User: The target is a lipocalin/cytosolic fatty-acid binding domain-containing protein from Brachionus, and the binder is an antibody Fv.
Target: MASELLGTWILEQSENINEYFKQLGMAANRRKVAVTIKPSVVISKSDDDLWCIAIDMKSKGTETVFRVGNEVDSSNELKYVFDIRFYFDSRKRCRSVFHFENPNKLIQKMHFIDTEESQVIIREITTDGNLLETMEMNGVQATRLFKRA
Starting design: VH: DVQLQESGPSLVKPSQTLSLTCSVTGDSITSGRWSWIRKFPGNRLEYMGYVKPDGSTYYNPSLKSRISITRDTSKNQYYLDLNSVTTEDTATYYCANGGGRYWGQGTLVTVSA VL: DIVLTQSPATLSVTPGNSVSLSCRASQSVKNLLHWYQQKSHESPRLLIKYAKTLMSGIPSRFSGSGSGTDFTLSINSVETEDFGMYFCQQVRKDPPTFGGGTKLEIK

Structure prediction before any mutation:
Amino acid sequence: MASELLGTWILEQSENINEYFKQLGMAANRRKVAVTIKPSVVISKSDDDLWCIAIDMKSKGTETVFRVGNEVDSSNELKYVFDIRFYFDSRKRCRSVFHFENPNKLIQKMHFIDTEESQVIIREITTDGNLLETMEMNGVQATRLFKRA
Amino acid sequence: DVQLQESGPSLVKPSQTLSLTCSVTGDSITSGRWSWIRKFPGNRLEYMGYVKPDGSTYYNPSLKSRISITRDTSKNQYYLDLNSVTTEDTATYYCANGGGRYWGQGTLVTVSA
Amino acid sequence: DIVLTQSPATLSVTPGNSVSLSCRASQSVKNLLHWYQQKSHESPRLLIKYAKTLMSGIPSRFSGSGSGTDFTLSINSVETEDFGMYFCQQVRKDPPTFGGGTKLEIK
Repeated sequence: MASELLGTWILEQSENINEYFKQLGMAANRRKVAVTIKPSVVISKSDDDLWCIAIDMKSKGTETVFRVGNEVDSSNELKYVFDIRFYFDSRKRCRSVFHFENPNKLIQKMHFIDTEESQVIIREITTDGNLLETMEMNGVQATRLFKRA
Repeated sequence: DVQLQESGPSLVKPSQTLSLTCSVTGDSITSGRWSWIRKFPGNRLEYMGYVKPDGSTYYNPSLKSRISITRDTSKNQYYLDLNSVTTEDTATYYCANGGGRYWGQGTLVTVSA
Repeated sequence: DIVLTQSPATLSVTPGNSVSLSCRASQSVKNLLHWYQQKSHESPRLLIKYAKTLMSGIPSRFSGSGSGTDFTLSINSVETEDFGMYFCQQVRKDPPTFGGGTKLEIK
């Protein structure tokens, strides 16, 4: 019943993040900065089954609030990927639907409104009890591994 | 400093239940996953199962309904019961945290008539 | 179950030389692979987590590489305390399985 996904998660390791950002359309000079950011993740749920994934990136954070199965605006998640602190790359708009494959595996399917592209982000608990985030777009897969804070 | 220690009998007869205790200090057994692993003669390691923070369990299908992992959070201990043992269950049994950083010393359990 | 095949089964080395130990998975485990050392009469000791992250207190002569199905543990300039058994473990899918081990011994 209780998901092990709930809690605060600290980044331990990333793989292939530069290539994933390239698929999202991030320019090379911005990718050099973006790959150095070590996000933390807070996953929470209210008593009435409203979920929140809060991503804290060094200088600013974002939140995605959702009910499982409902489509939600997730454009804010992309603002830090495209370095939107300068406003020039905020045109990527996307919506997400979240579903659980099991209590410890949450699948986020994202649809990009302007390009009609899609990607998948999977957040799951590994057999050793840590958070694995897998991000896949255009056949390019990246991962982040987090330990519980 | 996290420490784990296995305790229980070193000799068990065939068809009986093998019962072991893991005593944990330095961390709460309600934090993260806690596991049982055994090493057979000949250096083969087998992951037996684990208890999750909410008290639910995972068991290796190779052990099916023979295995039970339980815990006592007030004592900060978790337990292994392996039913209907045979001589093929002779092994060194370890408790370990889910991440594999901390292991007990191991206890050899021999199954013999 | 994901099968991990370690090779060679035994590796004889003169101290000071460098070695590489192989672990191959029957299907992708991404980077979710750990390396352990086990000496006689000791518990396993976690050396490397997630293919390449060296655990605190482990000498820098140890390193790990690979992802997917092919993984390597490297020991640069083997020391006498390094002899023993080495196991890989995948933590991608339940049950988390171990390799059959490589025995590192003095030549």
How does this design sit?

Reply: The structures and every effect on binding described here come from computation, not experiment. H: and L: mark the binder's heavy and light chains, each numbered sequentially, and unprefixed residues are the target's.

The light chain makes most of the contacts. Its CDR-L1 and CDR-L2 lie against the strand residues E12, Q13, E15 and L145, while CDR-L3 meets E124 and the loop at T127 and D128. From the heavy chain, H:R33 reaches that same loop and forms a salt bridge with E4.

User: The first round is L:K30->Q in CDR-L1, where the lysine hydrogen-bonds to T134. Gain, loss or no change?

Reply: No real change is predicted, so the starting design remains the running best. Glutamine keeps the T134 bond and adds one to Q141, suggesting that a neutral amide can stand in for the charge.

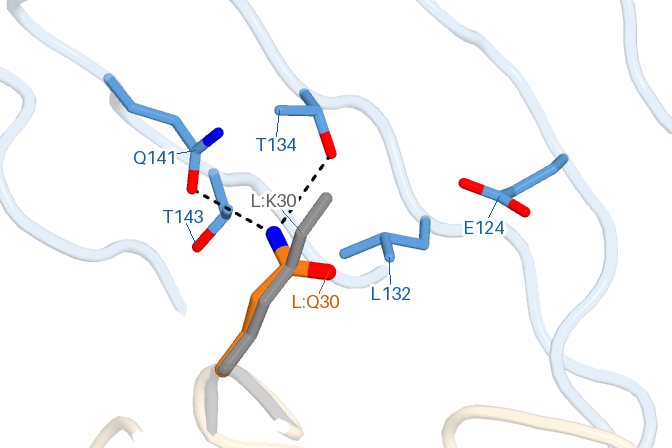
L:K30->Q near T134 and Q141, with the old side chain gray, the new one orange and target residues blue. In every panel, a dashed line is a polar contact in that particular model; the text follows the consensus of the predictions, so the two can differ.

User: Next come H:Y50->I in CDR-H2 and L:D94->L in CDR-L3. The tyrosine grazes T127 and the aspartate packs against it. Does the pair weaken the binder's hold?

Reply: Yes, the predicted hold is greatly reduced. No reliable pose emerges, so contacts cannot explain the loss, and neither replacement can be singled out.

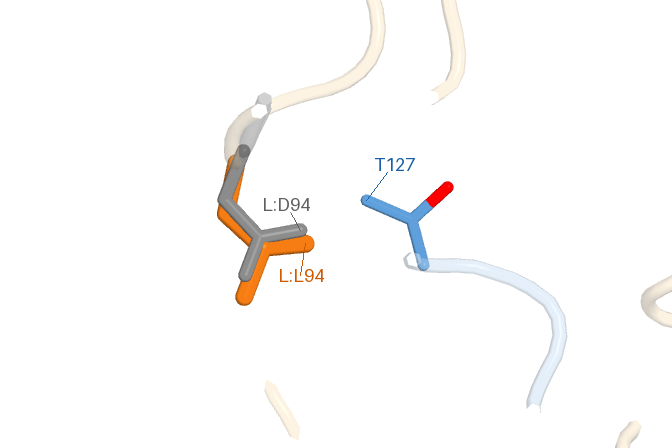
L:D94->L beside T127.

User: Is H:G98->H likely to harm binding? This CDR-H3 glycine only brushes D128.

Reply: Yes, it is likely very harmful. The complex cannot be modelled with confidence. An imidazole ring may be too bulky so close to the target's loop.

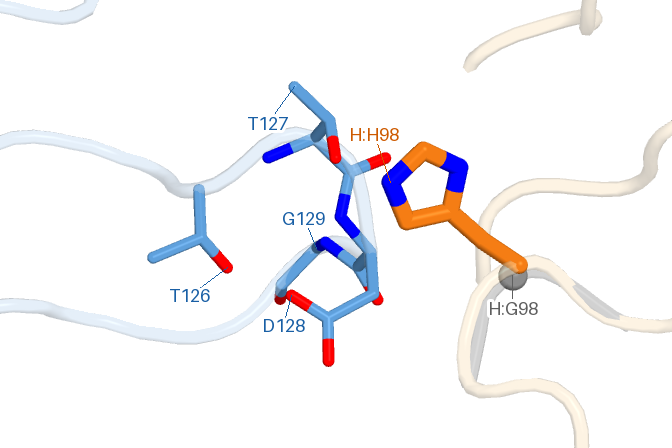
H:G98->H near T126, T127, D128 and G129, with the variant laid onto the earlier design's pose.

User: Take H:G98->A at that same glycine, together with L:N31->F in CDR-L1, where asparagine hydrogen-bonds to Q13 and rests against E15. Is binding tightened or loosened?

Reply: Tightened, by the look of the prediction, and both replacements join the running best. Alanine packs against D128, while phenylalanine spreads over Q13, S14, E15, T143 and L145. Nearby, L:K30 shifts its hydrogen bond from T134 to Q141, and L:H34 loses its bond to D128. A methyl may fit where histidine does not, and the ring may bury a broad patch of strand, but their contributions cannot be separated.

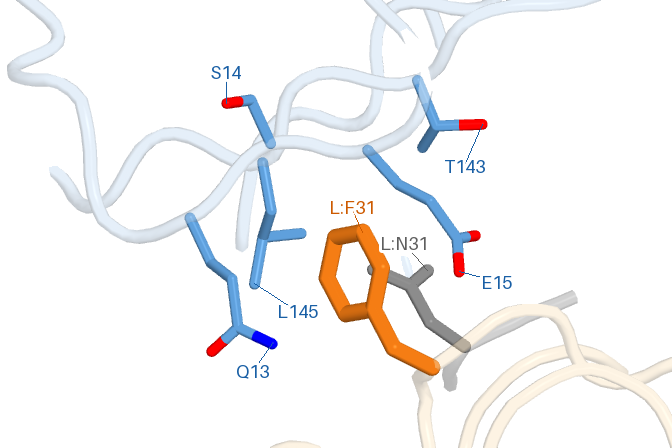
L:N31->F against Q13, S14, E15, T143 and L145.

User: L:K30 now hydrogen-bonds to Q141 and packs against T143. What is expected of L:K30->Q relative to the running best?

Reply: Binding is likely improved, and the glutamine is carried forward. It hydrogen-bonds to both T134 and T143, its amide being able to donate and accept. The same replacement makes little difference in the starting design, so its value seems to depend on context, perhaps on the neighboring L:F31.

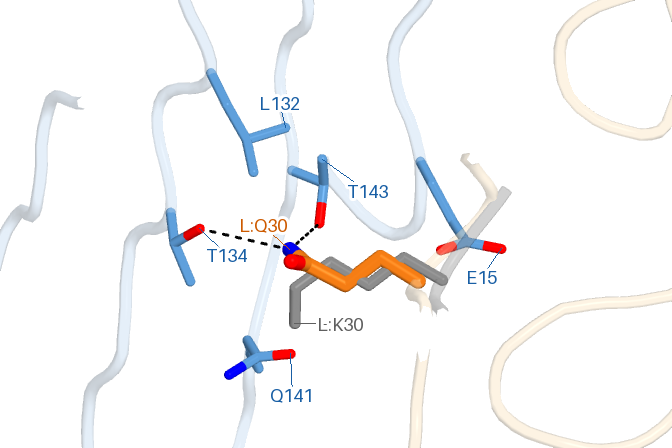
L:K30->Q among T134, Q141 and T143.

User: Imagine changing only L:F31->Y, at the ring covering Q13, S14, E15, T143 and L145. How would affinity compare?

Reply: Predicted affinity is much lower. Tyrosine hydrogen-bonds to T143 but loses the S14 contact, and L:Q30 loses both its threonine bonds. The added hydroxyl appears to compete with the glutamine, costing more than it brings.

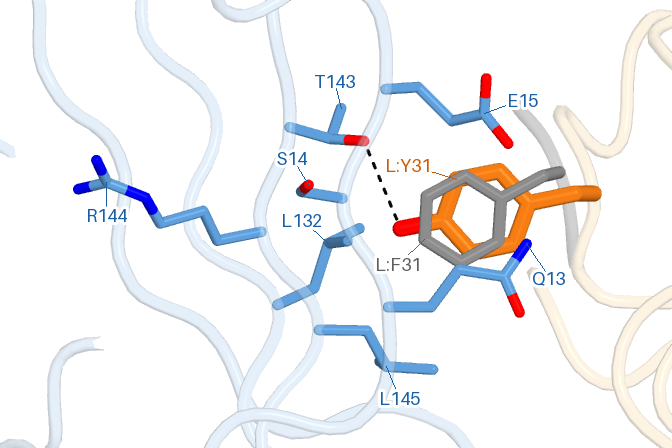
L:F31->Y near Q13, S14, E15, T143 and L145.

User: H:R101 in CDR-H3 has no lasting contact with the target. Gain, loss or no change from H:R101->E?

Reply: Essentially no change is predicted, and the arginine stays. Glutamate forms a salt bridge with K147, but K147 also ends up near the positive L:K49, which may cancel the benefit.

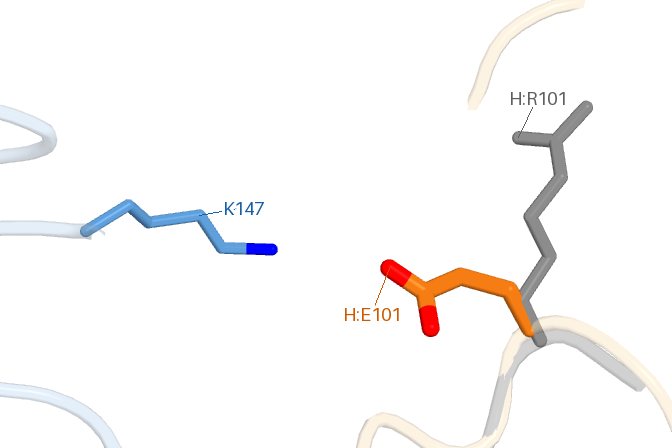
H:R101->E beside K147.

User: L:L32 in CDR-L1 packs against T126 and L132. Does L:L32->F reduce the hold?

Reply: Yes, sharply, in the prediction. Phenylalanine keeps both contacts and adds L145, yet L:Q30 loses its bonds to T134 and T143, and H:R33 stops packing against T127. The larger ring probably nudges its surroundings out of place.

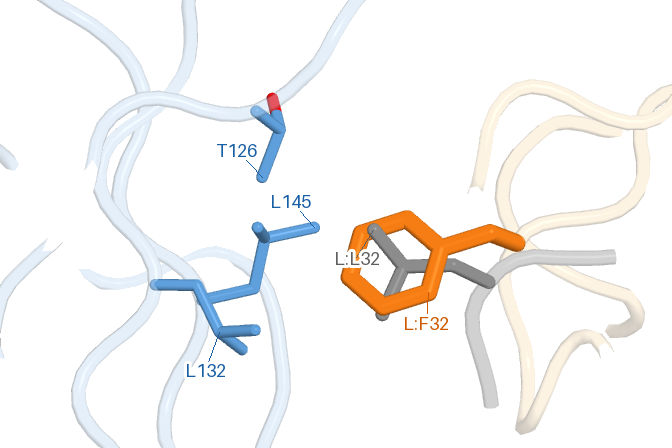
L:L32->F among T126, L132 and L145.

User: This round pairs L:L32->I, at that leucine on T126 and L132, with L:Y50->R in CDR-L2. The tyrosine packs against E12 and L145 and hydrogen-bonds to D128, N130 and, through a backbone bond, Q13. Is the pair likely harmful?

Reply: Yes, likely harmful. Isoleucine retains only L132. Arginine bonds to Q13 and forms a salt bridge with E12, but gives up D128 and N130, while L:K49 loses E12 and L:T53 loses Q13. Arginine seems to take over its neighbors' partners, though either replacement could contribute to the loss.

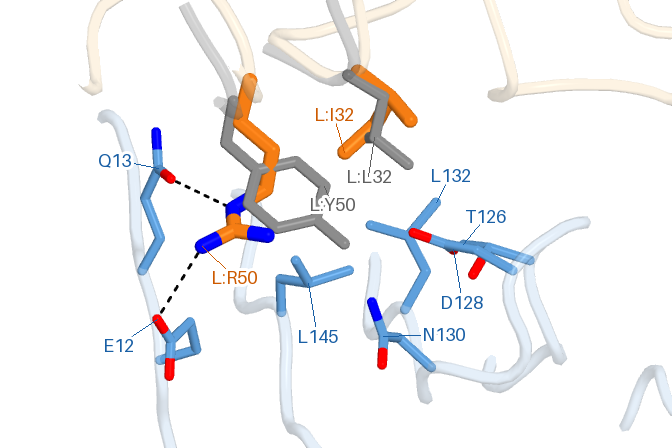
L:Y50->R and L:L32->I near E12, Q13, T126, D128, N130 and L132.

User: H:I29 in CDR-H1 makes no steady contact with the target. With H:I29->V, is binding tightened or loosened?

Reply: Seemingly neither, in the model, so the isoleucine stays. Valine makes no steady contact either, and trimming one carbon away from the interface plausibly matters little.

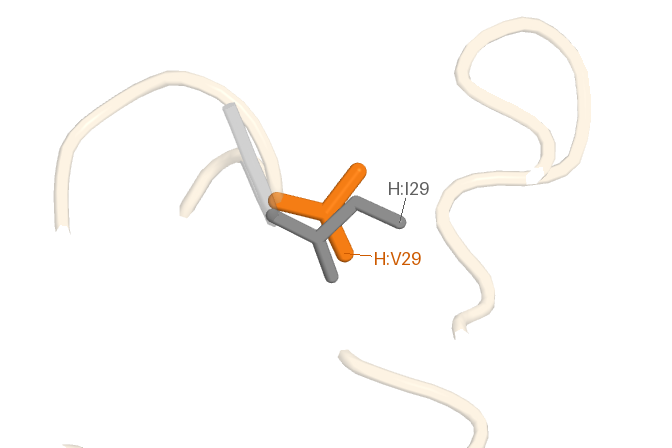
H:I29->V, with no target residue close enough to draw.

User: What is expected when L:L32->F is combined with L:D94->E? The leucine contacts T126 and L132, and the aspartate now hydrogen-bonds to T127.

Reply: Binding is likely severely impaired relative to the running best. Phenylalanine keeps the leucine's partners, glutamate hardly reaches T127, and L:Q30 again loses both bonds. Since L:L32->F alone gives a large predicted loss, this says little about the glutamate.

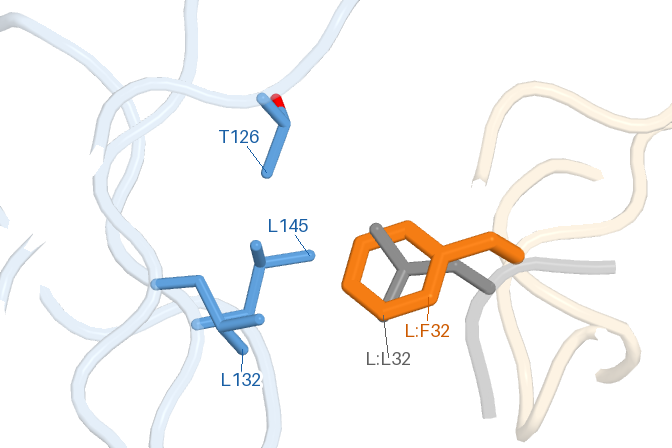
L:L32->F near T126, L132 and L145.

User: Suppose the only difference is L:Y50->W, at the tyrosine contacting E12, Q13, D128, N130 and L145. How would affinity compare?

Reply: It is predicted to be lower. Tryptophan preserves the packing and the backbone bond to Q13, but the bonds to D128 and N130 disappear, as does the salt bridge from L:K49 to E12. An aromatic ring is apparently not enough without tyrosine's hydroxyl.

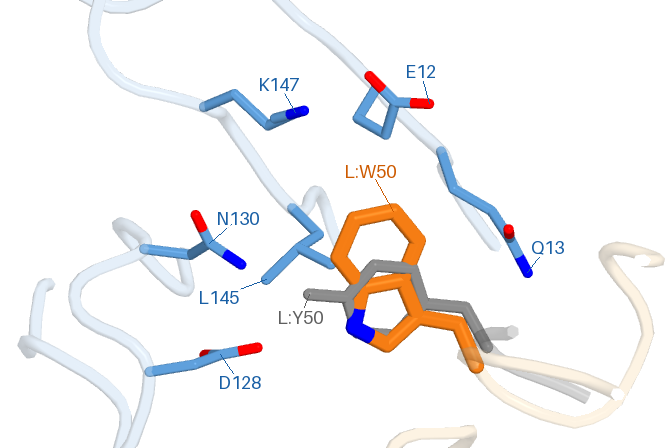
L:Y50->W among E12, Q13, D128, N130 and L145.

User: H:R33 in CDR-H1 forms a salt bridge with E4, hydrogen-bonds to the backbone of T126 and T127, and packs against T127 and G129. L:Q30 bonds to T134 and T143. Gain, loss or no change from H:R33->K with L:Q30->T?

Reply: A large predicted loss, with no dependable pose. Lysine keeps the charge but lacks arginine's spread of hydrogen-bond donors, and threonine has less reach than glutamine. Either could matter, but there are no trustworthy contacts to check.

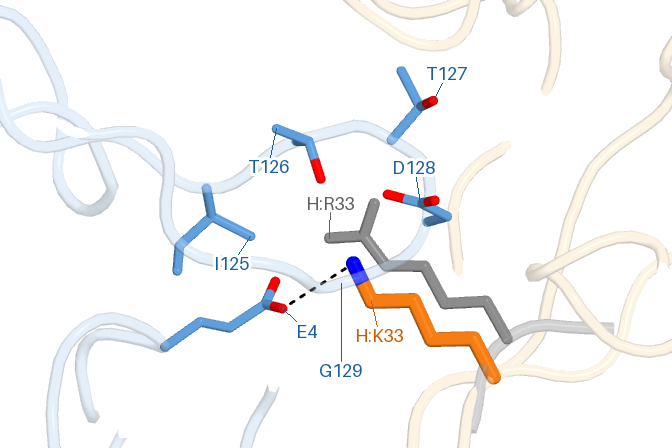
H:R33->K near E4, T126, T127 and G129.

User: Now H:R33->T replaces that arginine linking E4 to the loop, and L:L32->I replaces the leucine on T126 and L132. Is the hold reduced?

Reply: Yes, the modelled hold is weaker. Threonine only skims T127, and isoleucine again loses T126. L:V91 also loses its backbone bond to T127. Threonine is probably too short to span the arginine's partners, although isoleucine may share the responsibility.

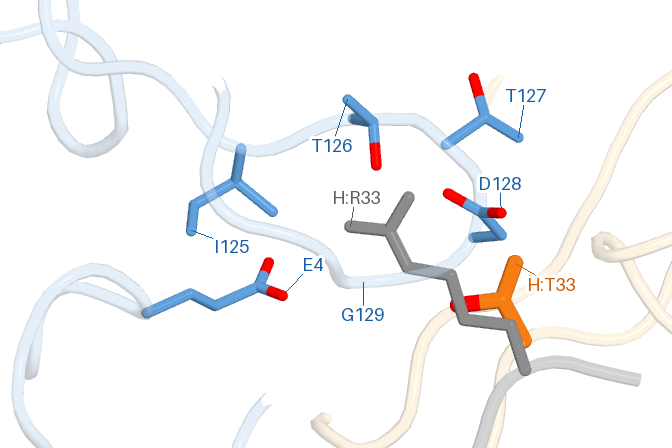
H:R33->T near E4, T126, T127 and G129.

User: In CDR-L3, L:V91 makes a backbone hydrogen bond to T127, while L:R92 forms a salt bridge with E124 and packs against L132. Is L:V91->T with L:R92->P likely harmful?

Reply: Yes, likely very harmful, and the binder has no convincing placement. Proline removes the charge and constrains the backbone, which could distort CDR-L3, but the threonine's share is unknown.

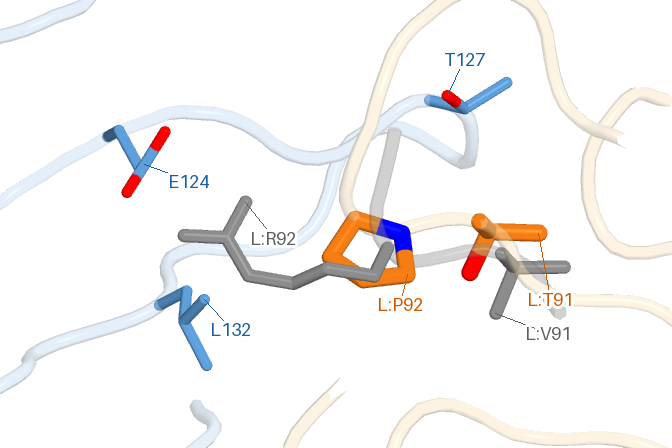
L:V91->T and L:R92->P near E124, T127 and L132.

User: L:H34 in CDR-L1 just grazes D128, while L:Y50 bonds to D128, N130 and Q13 and packs against E12 and L145. With L:H34->Y and L:Y50->W, is binding tightened or loosened?

Reply: Loosened, going by the prediction. Both new side chains hydrogen-bond to D128, but the N130 bond is gone, L:Q30 loses T134, and H:R33 packs less against the loop. Restoring bonds to D128 does not appear to make up for the tryptophan.

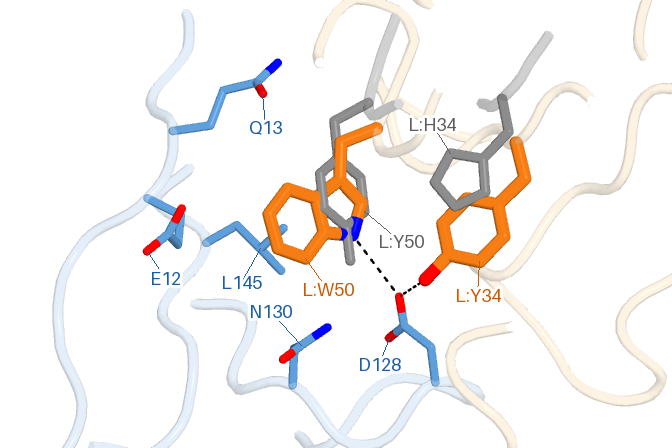
L:Y50->W and L:H34->Y around D128 and N130.

User: L:V91 meets T127 through a backbone hydrogen bond. What is expected of L:V91->L relative to the running best?

Reply: Binding is likely improved, and the leucine is carried forward. It keeps that bond, adds a main-chain-to-main-chain bond with T127 and packs against D128, while L:L32 regains L145. The longer side chain may seat CDR-L3 more snugly against the target's loop.

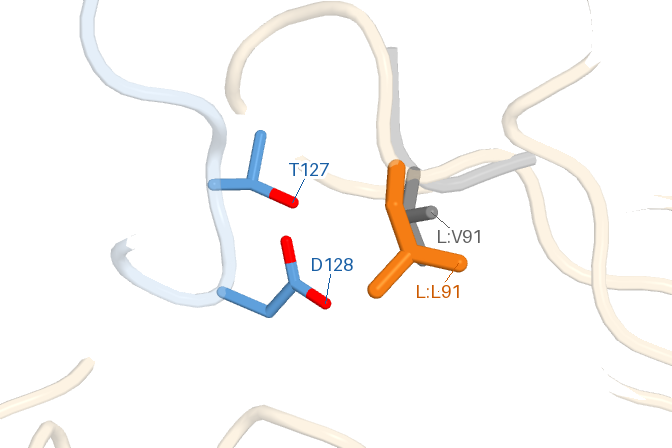
L:V91->L beside T127 and D128.

User: Which design is best overall?

Reply: The one carrying H:G98->A, L:K30->Q, L:N31->F and L:V91->L. It is predicted to bind far better than the start, with a confidently modelled interface.
Final design: VH: DVQLQESGPSLVKPSQTLSLTCSVTGDSITSGRWSWIRKFPGNRLEYMGYVKPDGSTYYNPSLKSRISITRDTSKNQYYLDLNSVTTEDTATYYCANAGGRYWGQGTLVTVSA VL: DIVLTQSPATLSVTPGNSVSLSCRASQSVQFLLHWYQQKSHESPRLLIKYAKTLMSGIPSRFSGSGSGTDFTLSINSVETEDFGMYFCQQLRKDPPTFGGGTKLEIK

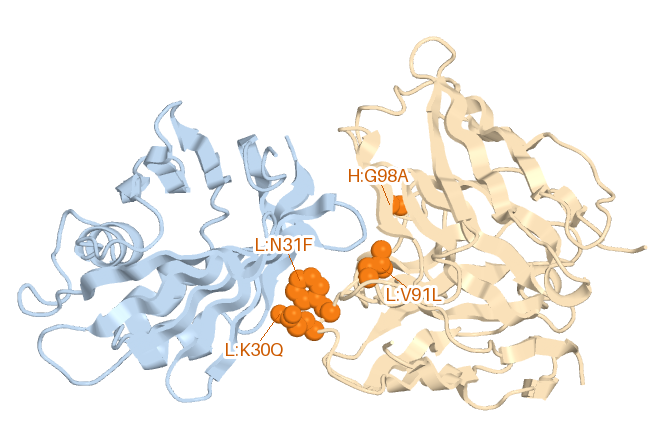
The whole final complex, with the target pale blue, the binder pale orange and side chains that differ from the start as orange spheres.

User: What does this target want from a binder?

Reply: The predictions favor a close fit on two neighboring surfaces. On the strands, they favor L:F31 covering Q13 to E15, T143 and L145, with the amide of L:Q30 bonding to T134 and T143 and a medium-sized aliphatic L:L32 against L132 and L145. L:Y50 links this surface to D128 and N130, apparently through its hydroxyl.

Around the T127 and D128 loop, they favor leucine at L:91 and accommodate a small alanine at H:98. The best design also keeps H:R33 for E4 and the loop backbone, and L:R92 for E124, though the evidence for both comes from paired replacements.

They disfavor histidine at H:98, a hydroxyl on the L:31 ring, phenylalanine at L:32 and tryptophan at L:50. Above all, they argue against adding a contact at the expense of a neighbor's hydrogen bonds.